# Minibinder mutants against triosephosphate isomerase

The target was triosephosphate isomerase from Desulfurellales.

Target sequence: MMRNIIAANWKMHFDLDSAIQVASQMKDDLSSFGKTEIIVCPSFVFLHPLANIFNESNIKLGAQNVYFEDKGAFTGEVSPSMLKSVGCEYVIIGHSERRHIFLESDIDIQKKVKKALEYNLKPILCVGETLSQRKEDKAFDVVERQIISALDGVDLNKVIIAYEPVWAIGTGVAADEATVGEMHNFLANLVEDVPILYGGSVKPENAFNLAKIDTVNGFLVGSASLDTGSLKRIIVEFEKAKGV

Starting binder sequence: HHHHGGTPEEEEERLARIRELIADLEELKEGHAKLIAEQRAEGAMEADIDEAKIFYEFNRRELEEDLEAALAQ

Modelled complex:
């Protein structure tokens, strides 16, 4: 039975007061969704306060990154044990911004996945092809490489995949439902029984149609997750489409 | 380094790729501008617009590097 998962990637937004305010609203407004796993992924500095707010709720906590060493002289990095100690259960690994701004390699991502699993952190592994790669008919090859590199020898039961259509985000080229479905079907055949989230532009207005895709098991929501009302609407539309 | 690949057929393929990359960059620029205009007309959050710009920069930079590589061959 595939899990239904909505993950909120806050990226680099809020300060402490606004993060607490939004998290408190999310606790009040989203705790009644019993059929959908809800994961909130704030910046590192908000993890502990948010863990306190989400305590005893159905909302789970995730990190936006992790380093692949247990500890040591890695100034500025955050270890898996640090994340566990503040209540994280999930971690986003290989997000397109990290691949393309911070140039994380397939090897770095593999190490992060394996280290996270060693500490019982559940990876949300992001994969996706760029516009150049798609125009060269390399989309499936690129995504397959990213999956195989990151998950070689990994117990897939603890892994979530998020597909990011990097070729469509910000380009004005629409990732239509047929194109999204084609890639999600490819991923579902490649990694059986793994939840696959859609991590493109998800808004209340398109969530229902995206959720109708059988191999979309949820969303990794970016900017729309910064507003509790918008995120709630996305969850409602997702559950409506899935008949839950 | 050389701007020639070898045979006349190889040089024609290189030139065709260069023309394609230039067209791709123009298409990307126009598509992004249209997207931003649509988002602003719909009252999109600044966070939405910022994300679109960041991803546009990812894709633009990669195509520009491809073009520079093709020109340098």
């Amino acid at each position: 039975m595939m899990r239904n998962i909505i993950a909120a990637n806050w990226k680099m937004h809020f300060d402490l007061d606004s993060a607490i305010q939004v998290a408190s609203q999310m606790k009040d407004d989203l705790s009644s969704f019993g059929k959908t796993e809800i994961i909130v992924c704030p910046s590192f500095v908000f993890l502990h306060p948010l863990a306190n707010i989400f305590n005893e709720s159905n909302i789970k906590l995730g990190a936006q990154n992790v380093y692949f060493e247990d500890k040591g002289a890695f100034t500025g990095e955050v270890s898996p044990s640090m994340l566990k100690s503040v209540g994280c259960e999930y971690v986003i690994i290989g997000h397109s911004e990290r691949r393309h701004i911070f140039l994380e390699s397939d090897i770095d991502i593999q190490k992060k996945v394996k280290k996270a699993l060693e500490y019982n952190l559940k990876p949300i592994l992001c994969v996706g092809e760029t516009l150049s790669q798609r125009k060269e008919d390399k989309a499936f090859d690129v995504v397959e490489r990213q999956i195989i590199s990151a998950l070689d020898g990994v117990d897939l039961n603890k892994v979530i995949i998020a597909y990011e259509p990097v070729w469509a985000i910000g380009t004005g080229v629409a990732a239509d439902e047929a194109t999204v479905g084609e890639m999600h079907n490819f991923l579902a055949n490649l990694v059986e029984d793994v939840p696959i989230l859609y991590g493109g532009s998800v808004k209340p207005e398109n969530a229902f149609n995206l959720a109708k895709i059988d191999t979309v098991n949820g969303f990794l929501v970016g900017s729309a997750s910064l507003d509790t009302g918008s995120l709630k609407r996305i969850i409602v539309e997702f559950e409506k489409a899935k008949g839950v | 380094h050389h701007h020639h690949g070898g045979t006349p057929e190889e040089e024609e393929e290189r030139l065709a790729r260069i023309r394609e990359l230039i067209a791709d960059l123009e298409e990307l620029k126009e598509g992004h501008a249209k997207l931003i205009a649509e988002q602003r007309a719909e009252g999109a959050m600044e966070a939405d617009i910022d994300e679109a710009k960041i991803f546009y920069e990812f894709n633009r930079r990669e195509l520009e590097e491809d073009l520079e590589a093709a020109l340098a061959q």

All structures and outcomes below were computed predictions, not laboratory measurements.

Mutant 1. The binder received three mutations: tyrosine 56 to serine, glutamate 62 to glutamine and aspartate 66 to threonine. Tyr56 had grazed target Ile169 and Gly170, while Glu62 and Asp66 had hydrogen-bonded to target Thr130 and Ser132, respectively. Carrying these mutations, the binder was predicted to interact far more weakly than the parent sequence (the best design so far), and they were discarded. No reliable pose emerged, and the loss could not be assigned to one mutation.

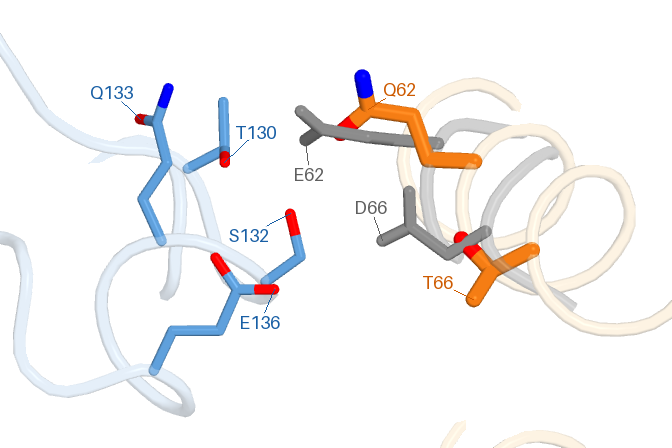
Glutamate 62 to glutamine and aspartate 66 to threonine near target Thr130, Ser132 and Glu136, with old side chains gray, new ones orange and target residues blue. Throughout, dashed lines are the polar contacts of just the one model drawn; only those that persist from model to model count as bonds in the text.

Mutant 2. The mutation was histidine 32 to serine, in the binder's first helix, where His32 had hydrogen-bonded to the backbone of target Gly170 and Thr171. In this mutant, the predicted interaction was weakened, so histidine stayed. Serine made both bonds too, which suggested that the ring's bulk contributed something beyond hydrogen bonding.

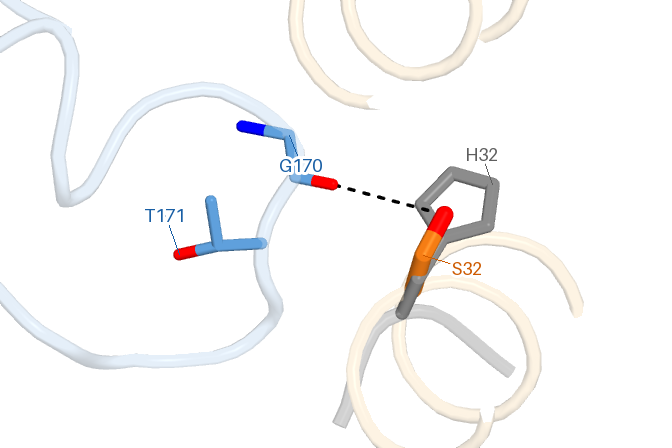
Histidine 32 to serine, beside target Gly170 and Thr171.

Mutant 3. Phenylalanine 55 to threonine replaced a ring in the second helix that had rested against target Ser96, Glu97, Val166 and Ile169. Following this mutation, the binder was expected to bind about as strongly as before, and the parent sequence was retained. Thr55 reached only Val166 and Ile169, so that hydrophobic pair may have been the part that mattered.

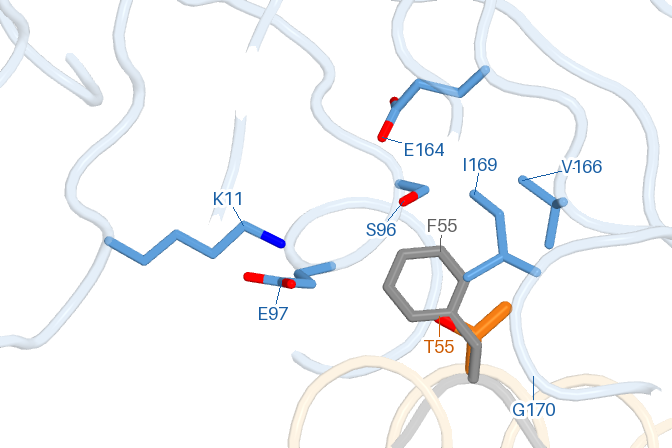
Phenylalanine 55 to threonine, among target Ser96, Glu97, Val166 and Ile169.

Mutant 4. Histidine 32 to tyrosine altered the residue bonded to the backbone of target Gly170 and Thr171. With tyrosine, the binder's predicted interaction roughly matched that of the parent sequence, which was kept. Tyr32 lost both bonds and only brushed those residues. Since serine had kept the bonds yet fared worse, a ring seemed more useful here than the bonds alone.

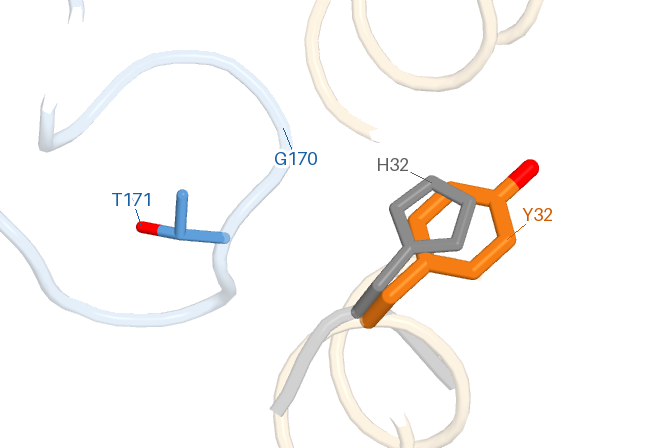
Histidine 32 to tyrosine, next to target Gly170 and Thr171.

Mutant 5. This mutant combined leucine 35 to asparagine, isoleucine 54 to leucine and phenylalanine 55 to valine. On the target, Leu35 had covered Gly170 and Gly172, Ile54 had grazed Ile101, and Phe55 had contacted Ser96, Glu97, Val166 and Ile169. The modelled interaction was greatly weakened, and the set was dropped. Asn35 kept only Gly172, Leu54 had no stable partner, and binder His32 and Asn59 lost bonds to the target backbone. Val55 packed like the tolerated threonine, which cast suspicion on the other mutations or on the combination.

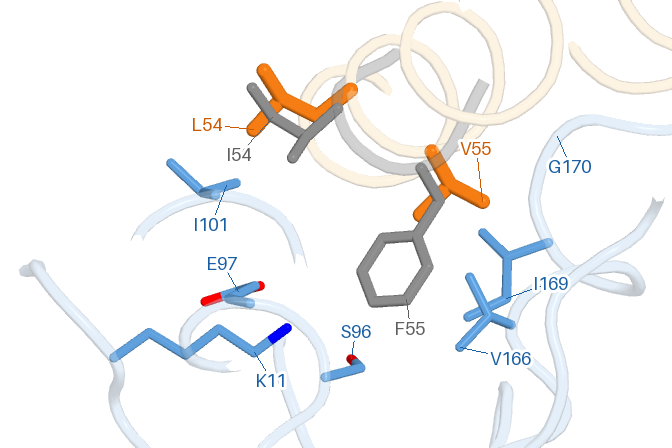
Phenylalanine 55 to valine and isoleucine 54 to leucine, near target Ile101, Val166 and Ile169.

Mutant 6. Tyrosine 56 to proline changed a second-helix residue in light contact with target Ile169 and Gly170. After this mutation, the binder was predicted to bind far more weakly, so tyrosine stayed. The complex could not be modelled with confidence. Proline lacks the backbone amide hydrogen that a helix needs, and it probably distorted a segment carrying much of the interface.

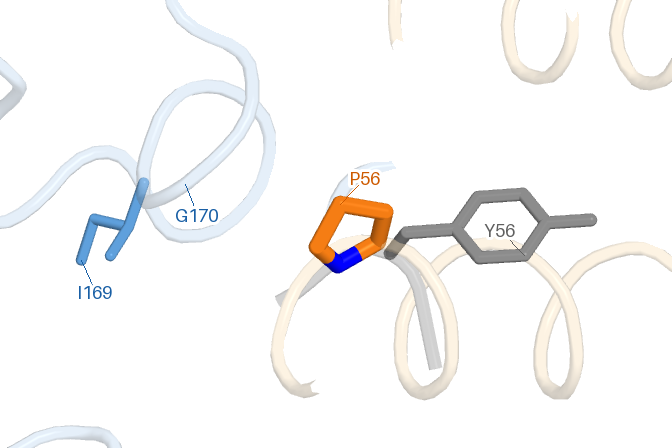
Tyrosine 56 to proline, beside target Ile169 and Gly170.

Mutant 7. The mutations were histidine 32 to leucine, tyrosine 56 to threonine and leucine 63 to arginine. His32 had bonded to target Gly170 and Thr171, Tyr56 had skimmed the same loop, and Leu63 had leaned on target Ser132. Carrying all three, the binder had a far weaker computed interaction than the parent sequence, and none was kept. There was no dependable pose to explain the result.

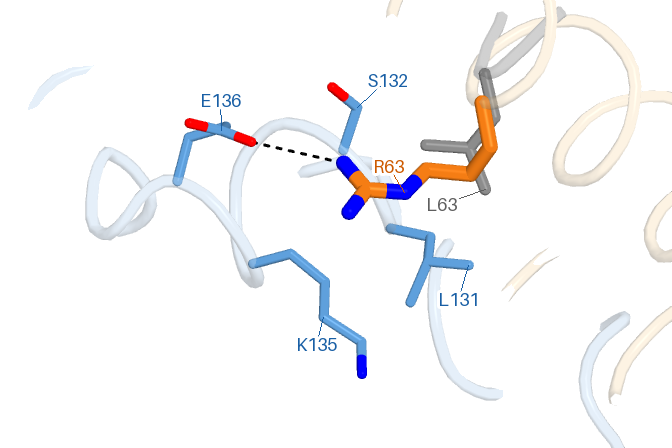
Leucine 63 to arginine, near target Leu131, Ser132, Lys135 and Glu136.

Mutant 8. Aspartate 48 to glutamine replaced a second-helix residue hydrogen-bonded to target Ser223. In this mutant, the predicted interaction was essentially preserved, and the parent sequence stood. Gln48 made only glancing contact with target Lys203 and Ser223, but binder Glu51 picked up a bond to Ser223, possibly compensating.

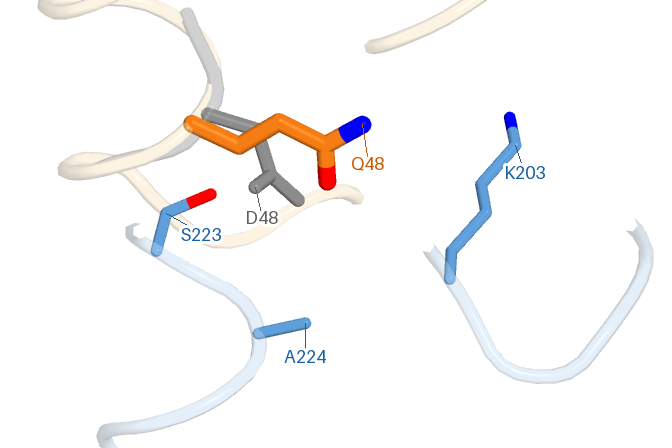
Aspartate 48 to glutamine, with target Lys203 and Ser223.

Mutant 9. The first helix received aspartate 24 to serine, leucine 28 to glutamate and leucine 35 to asparagine. Asp24 had formed a salt bridge with target Lys135, Leu28 had contacted target Leu131 and Thr171, and Leu35 had covered target Gly170 and Gly172. Afterward, the binder was expected to bind far more weakly, and the set was rejected. Asn35 bonded to the Thr171 backbone, but the salt bridge and both bonds from binder His32 disappeared. Glu28 kept only Leu131, and placing a charge against that nonpolar side chain may have added to the cost.

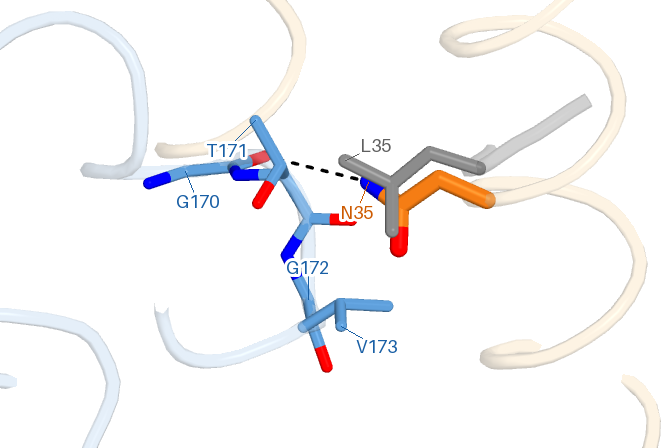
Leucine 35 to asparagine, along target Gly170, Thr171 and Gly172.

Mutant 10. Aspartate 24 to serine was combined with glutamine 39 to phenylalanine and glutamate 51 to isoleucine. Asp24 and Glu51 had formed salt bridges with target Lys135 and Lys11, respectively, and Gln39 had grazed target Lys203. With these mutations, the binder's predicted interaction was weaker than that of the parent sequence, which remained in use. Ser24 hydrogen-bonded to Lys135, Phe39 found no lasting partner, and Ile51 made only faint contacts. Losing both salt bridges at once was a plausible cause.

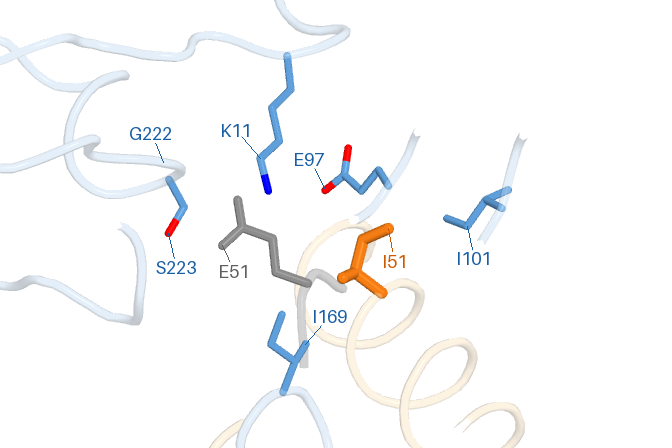
Glutamate 51 to isoleucine, among target Lys11, Glu97, Ile101 and Ile169.

Mutant 11. This mutant carried leucine 35 to threonine, glutamine 39 to glycine and glutamate 62 to glutamine. On the target, Leu35 had lain against Gly170 and Gly172, Gln39 had brushed Lys203, and Glu62 had bonded to Thr130. The modelled interaction was weakened, and the mutations were dropped. Gln62 kept the glutamate's contacts, Thr35 traded packing for a bond to the Gly172 backbone, and binder His32 lost its bond to target Thr171. Reduced packing or a helix loosened by glycine could have been responsible.

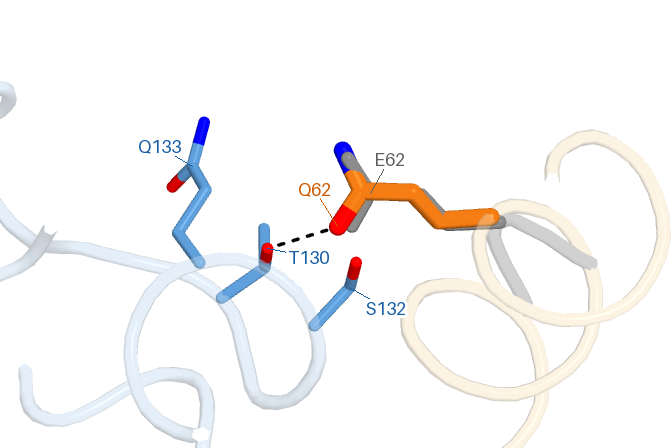
Glutamate 62 to glutamine, beside target Thr130 and Ser132.

Mutant 12. Leucine 63 to valine shortened a second-helix side chain that had rested on target Ser132. Following this mutation, the binder was predicted to bind far more weakly, so leucine stayed. Val63 made no consistent target contact. One lost contact hardly explained so large a drop, and valine's poorer fit in helices may have contributed.

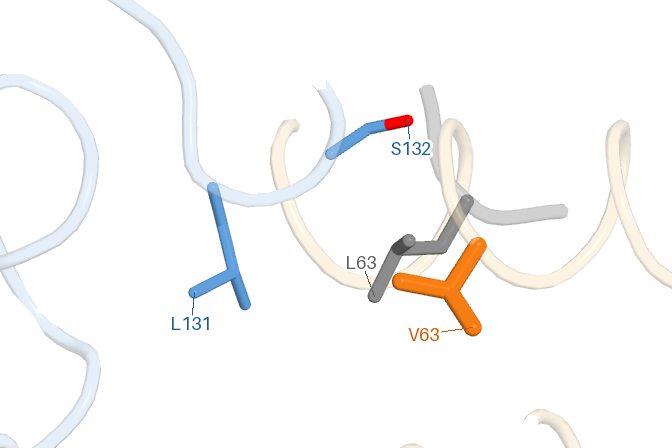
Leucine 63 to valine, near target Leu131 and Ser132.

Mutant 13. Glutamate 51 to arginine reversed the charge of the residue paired with target Lys11. Carrying arginine, the binder had a computed interaction about equal to that of the parent sequence, which was retained. Arg51 sat near the like-charged Lys11 but formed a salt bridge with target Glu97. This patch apparently offered a partner for either charge.

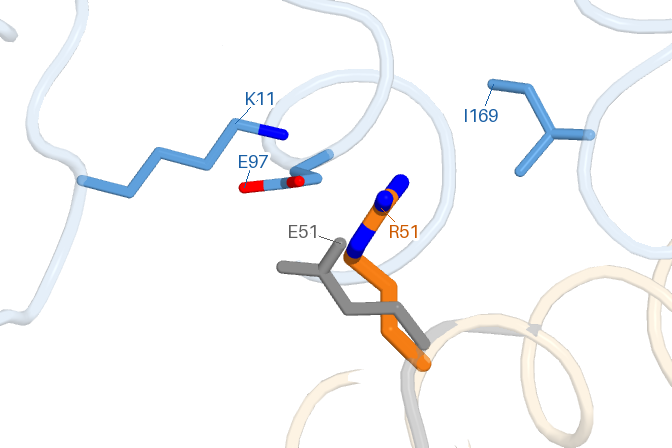
Glutamate 51 to arginine near target Lys11 and Glu97, with the old binder overlaid on the new pose.

Mutant 14. Asparagine 59 to glutamine lengthened a second-helix residue that had packed against target Leu131 and bonded to the backbone of Leu131 and Val166. In this mutant, the predicted interaction was strengthened, and it became the parent sequence. Gln59 kept both bonds and packed against target Thr171 instead. Binder Glu51 gained contact with target Ile169, though binder His32 lost its Thr171 bond. The extra methylene probably helped the side chain span the site.

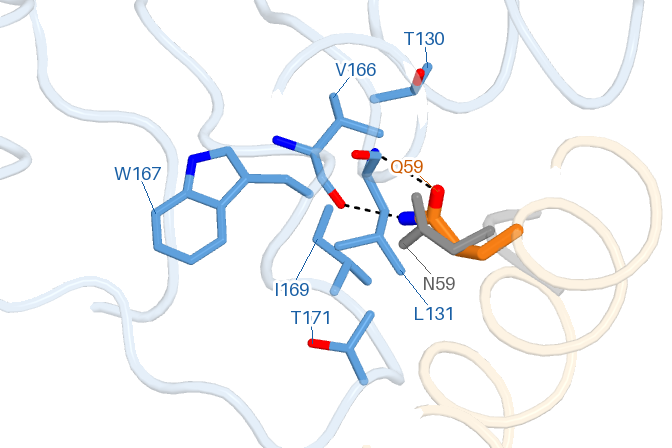
Asparagine 59 to glutamine, among target Leu131, Val166 and Thr171.

Mutant 15. The mutations were arginine 17 to histidine, aspartate 24 to tryptophan and alanine 47 to methionine. Arg17 and Asp24 had formed salt bridges with target Glu136 and Lys135, respectively, while Ala47 had scarcely reached target His13. Following these mutations, the binder was expected to bind more strongly, and all three entered the parent sequence. His17 hydrogen-bonded to Glu136, and Trp24 lay across Lys135 and Glu136. Met47 contacted target His13, Ser223 and Leu226, taking over the last from binder Met45, and binder Gln59 added a bond to the backbone of target Ile169. Broader packing likely outweighed the lost salt bridges, though no single mutation could be credited.

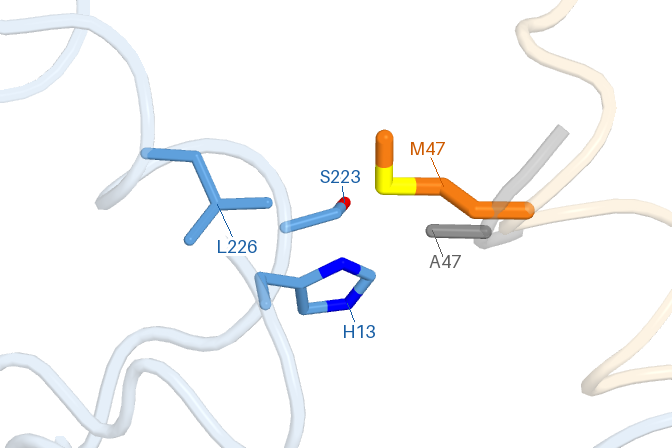
Alanine 47 to methionine, with target His13, Ser223 and Leu226.

Mutant 16. This mutant combined histidine 17 to phenylalanine, aspartate 48 to glutamate and phenylalanine 55 to tryptophan. His17 had bonded to target Glu136 and Asp48 to target Ser223, while Phe55 had covered target Ser96, Glu97, Val166 and Ile169. With all three, the binder's predicted interaction roughly matched that of the parent sequence, and none was adopted. Both bonds were lost and binder Met47 packed less widely, but Phe17 rested on Glu136 and Trp55 added target His100. Gains and losses may have cancelled.

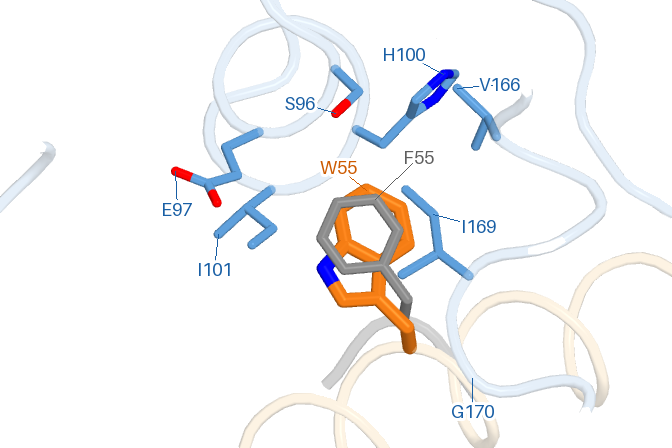
Phenylalanine 55 to tryptophan, among target Ser96, Glu97, His100, Val166 and Ile169.

Mutant 17. Glutamine 59 to histidine replaced the amide bonded to the backbone of target Leu131, Val166 and Ile169. In this mutant, the modelled interaction was strengthened, and histidine joined the parent sequence. His59 gave up the Leu131 bond, kept the other two, and packed against target Leu131, Val166 and Thr171. Its compact, rigid ring probably filled the site better while still supplying polar partners for the backbone.

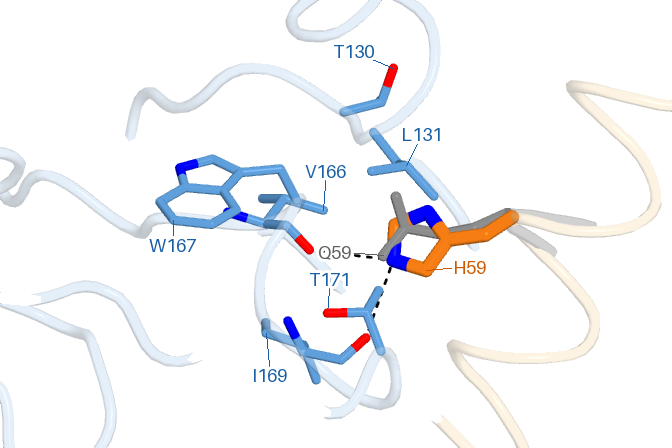
Glutamine 59 to histidine, near target Leu131, Val166, Ile169 and Thr171.

Mutant 18. Histidine 59 to tyrosine changed the ring that had packed among target Leu131, Val166 and Thr171 and bonded to the target backbone. Following this mutation, the binder was predicted to bind far more weakly, so histidine stayed. No trustworthy pose was obtained. Tyrosine was probably too long for the site and unable to reproduce histidine's bonds.

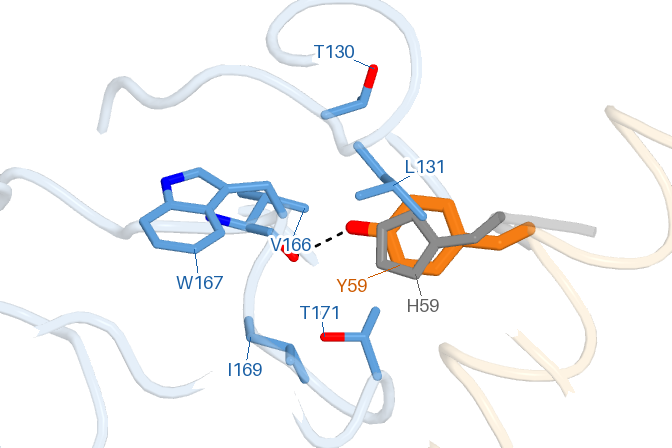
Histidine 59 to tyrosine, near target Leu131, Val166, Ile169 and Thr171.

The best design was mutant 17, which had a confidently modelled interface and was predicted to bind far better than the starting binder. It carried arginine 17 to histidine, aspartate 24 to tryptophan, alanine 47 to methionine and asparagine 59 to histidine, the last by way of glutamine.

Final binder sequence: HHHHGGTPEEEEERLAHIRELIAWLEELKEGHAKLIAEQRAEGAMEMDIDEAKIFYEFHRRELEEDLEAALAQ

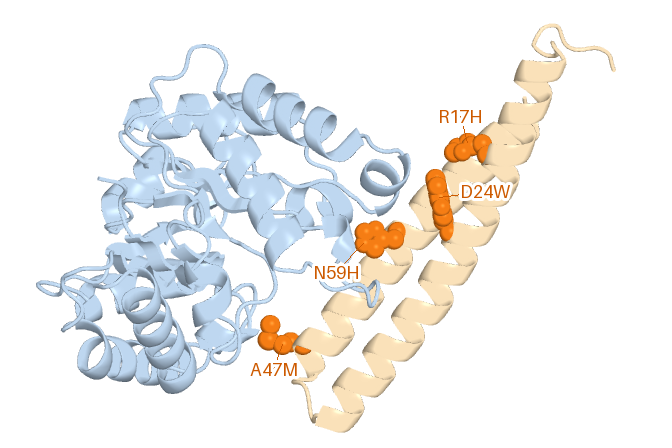
The whole final complex, with the target pale blue, the binder pale orange and side chains that differ from the start as orange spheres.

Against this target, the predictions favored a binder that combined close packing with hydrogen bonds to the target backbone. Binder position 59 showed this most clearly: histidine was preferred over glutamine, and glutamine over asparagine. His17, Trp24 and Met47 were favored as a group, the first two at target Lys135 and Glu136 and the last at target His13, Ser223 and Leu226. The predictions also favored a ring at binder position 32 and leucine at 63. Leucines at 28 and 35, against the target's glycine-rich loop, appeared useful but were changed only in combinations. Binder position 55 accepted a smaller side chain that still reached target Val166 and Ile169, position 51 took either charge, and position 48 tolerated glutamine.

The predictions disfavored tyrosine at binder position 59, valine at 63, serine at 32 and proline at 56. Every mutant that replaced Tyr56 or made Leu28 or Leu35 polar also lost predicted binding, although accompanying mutations, or proline's effect on the helix, left the cause uncertain.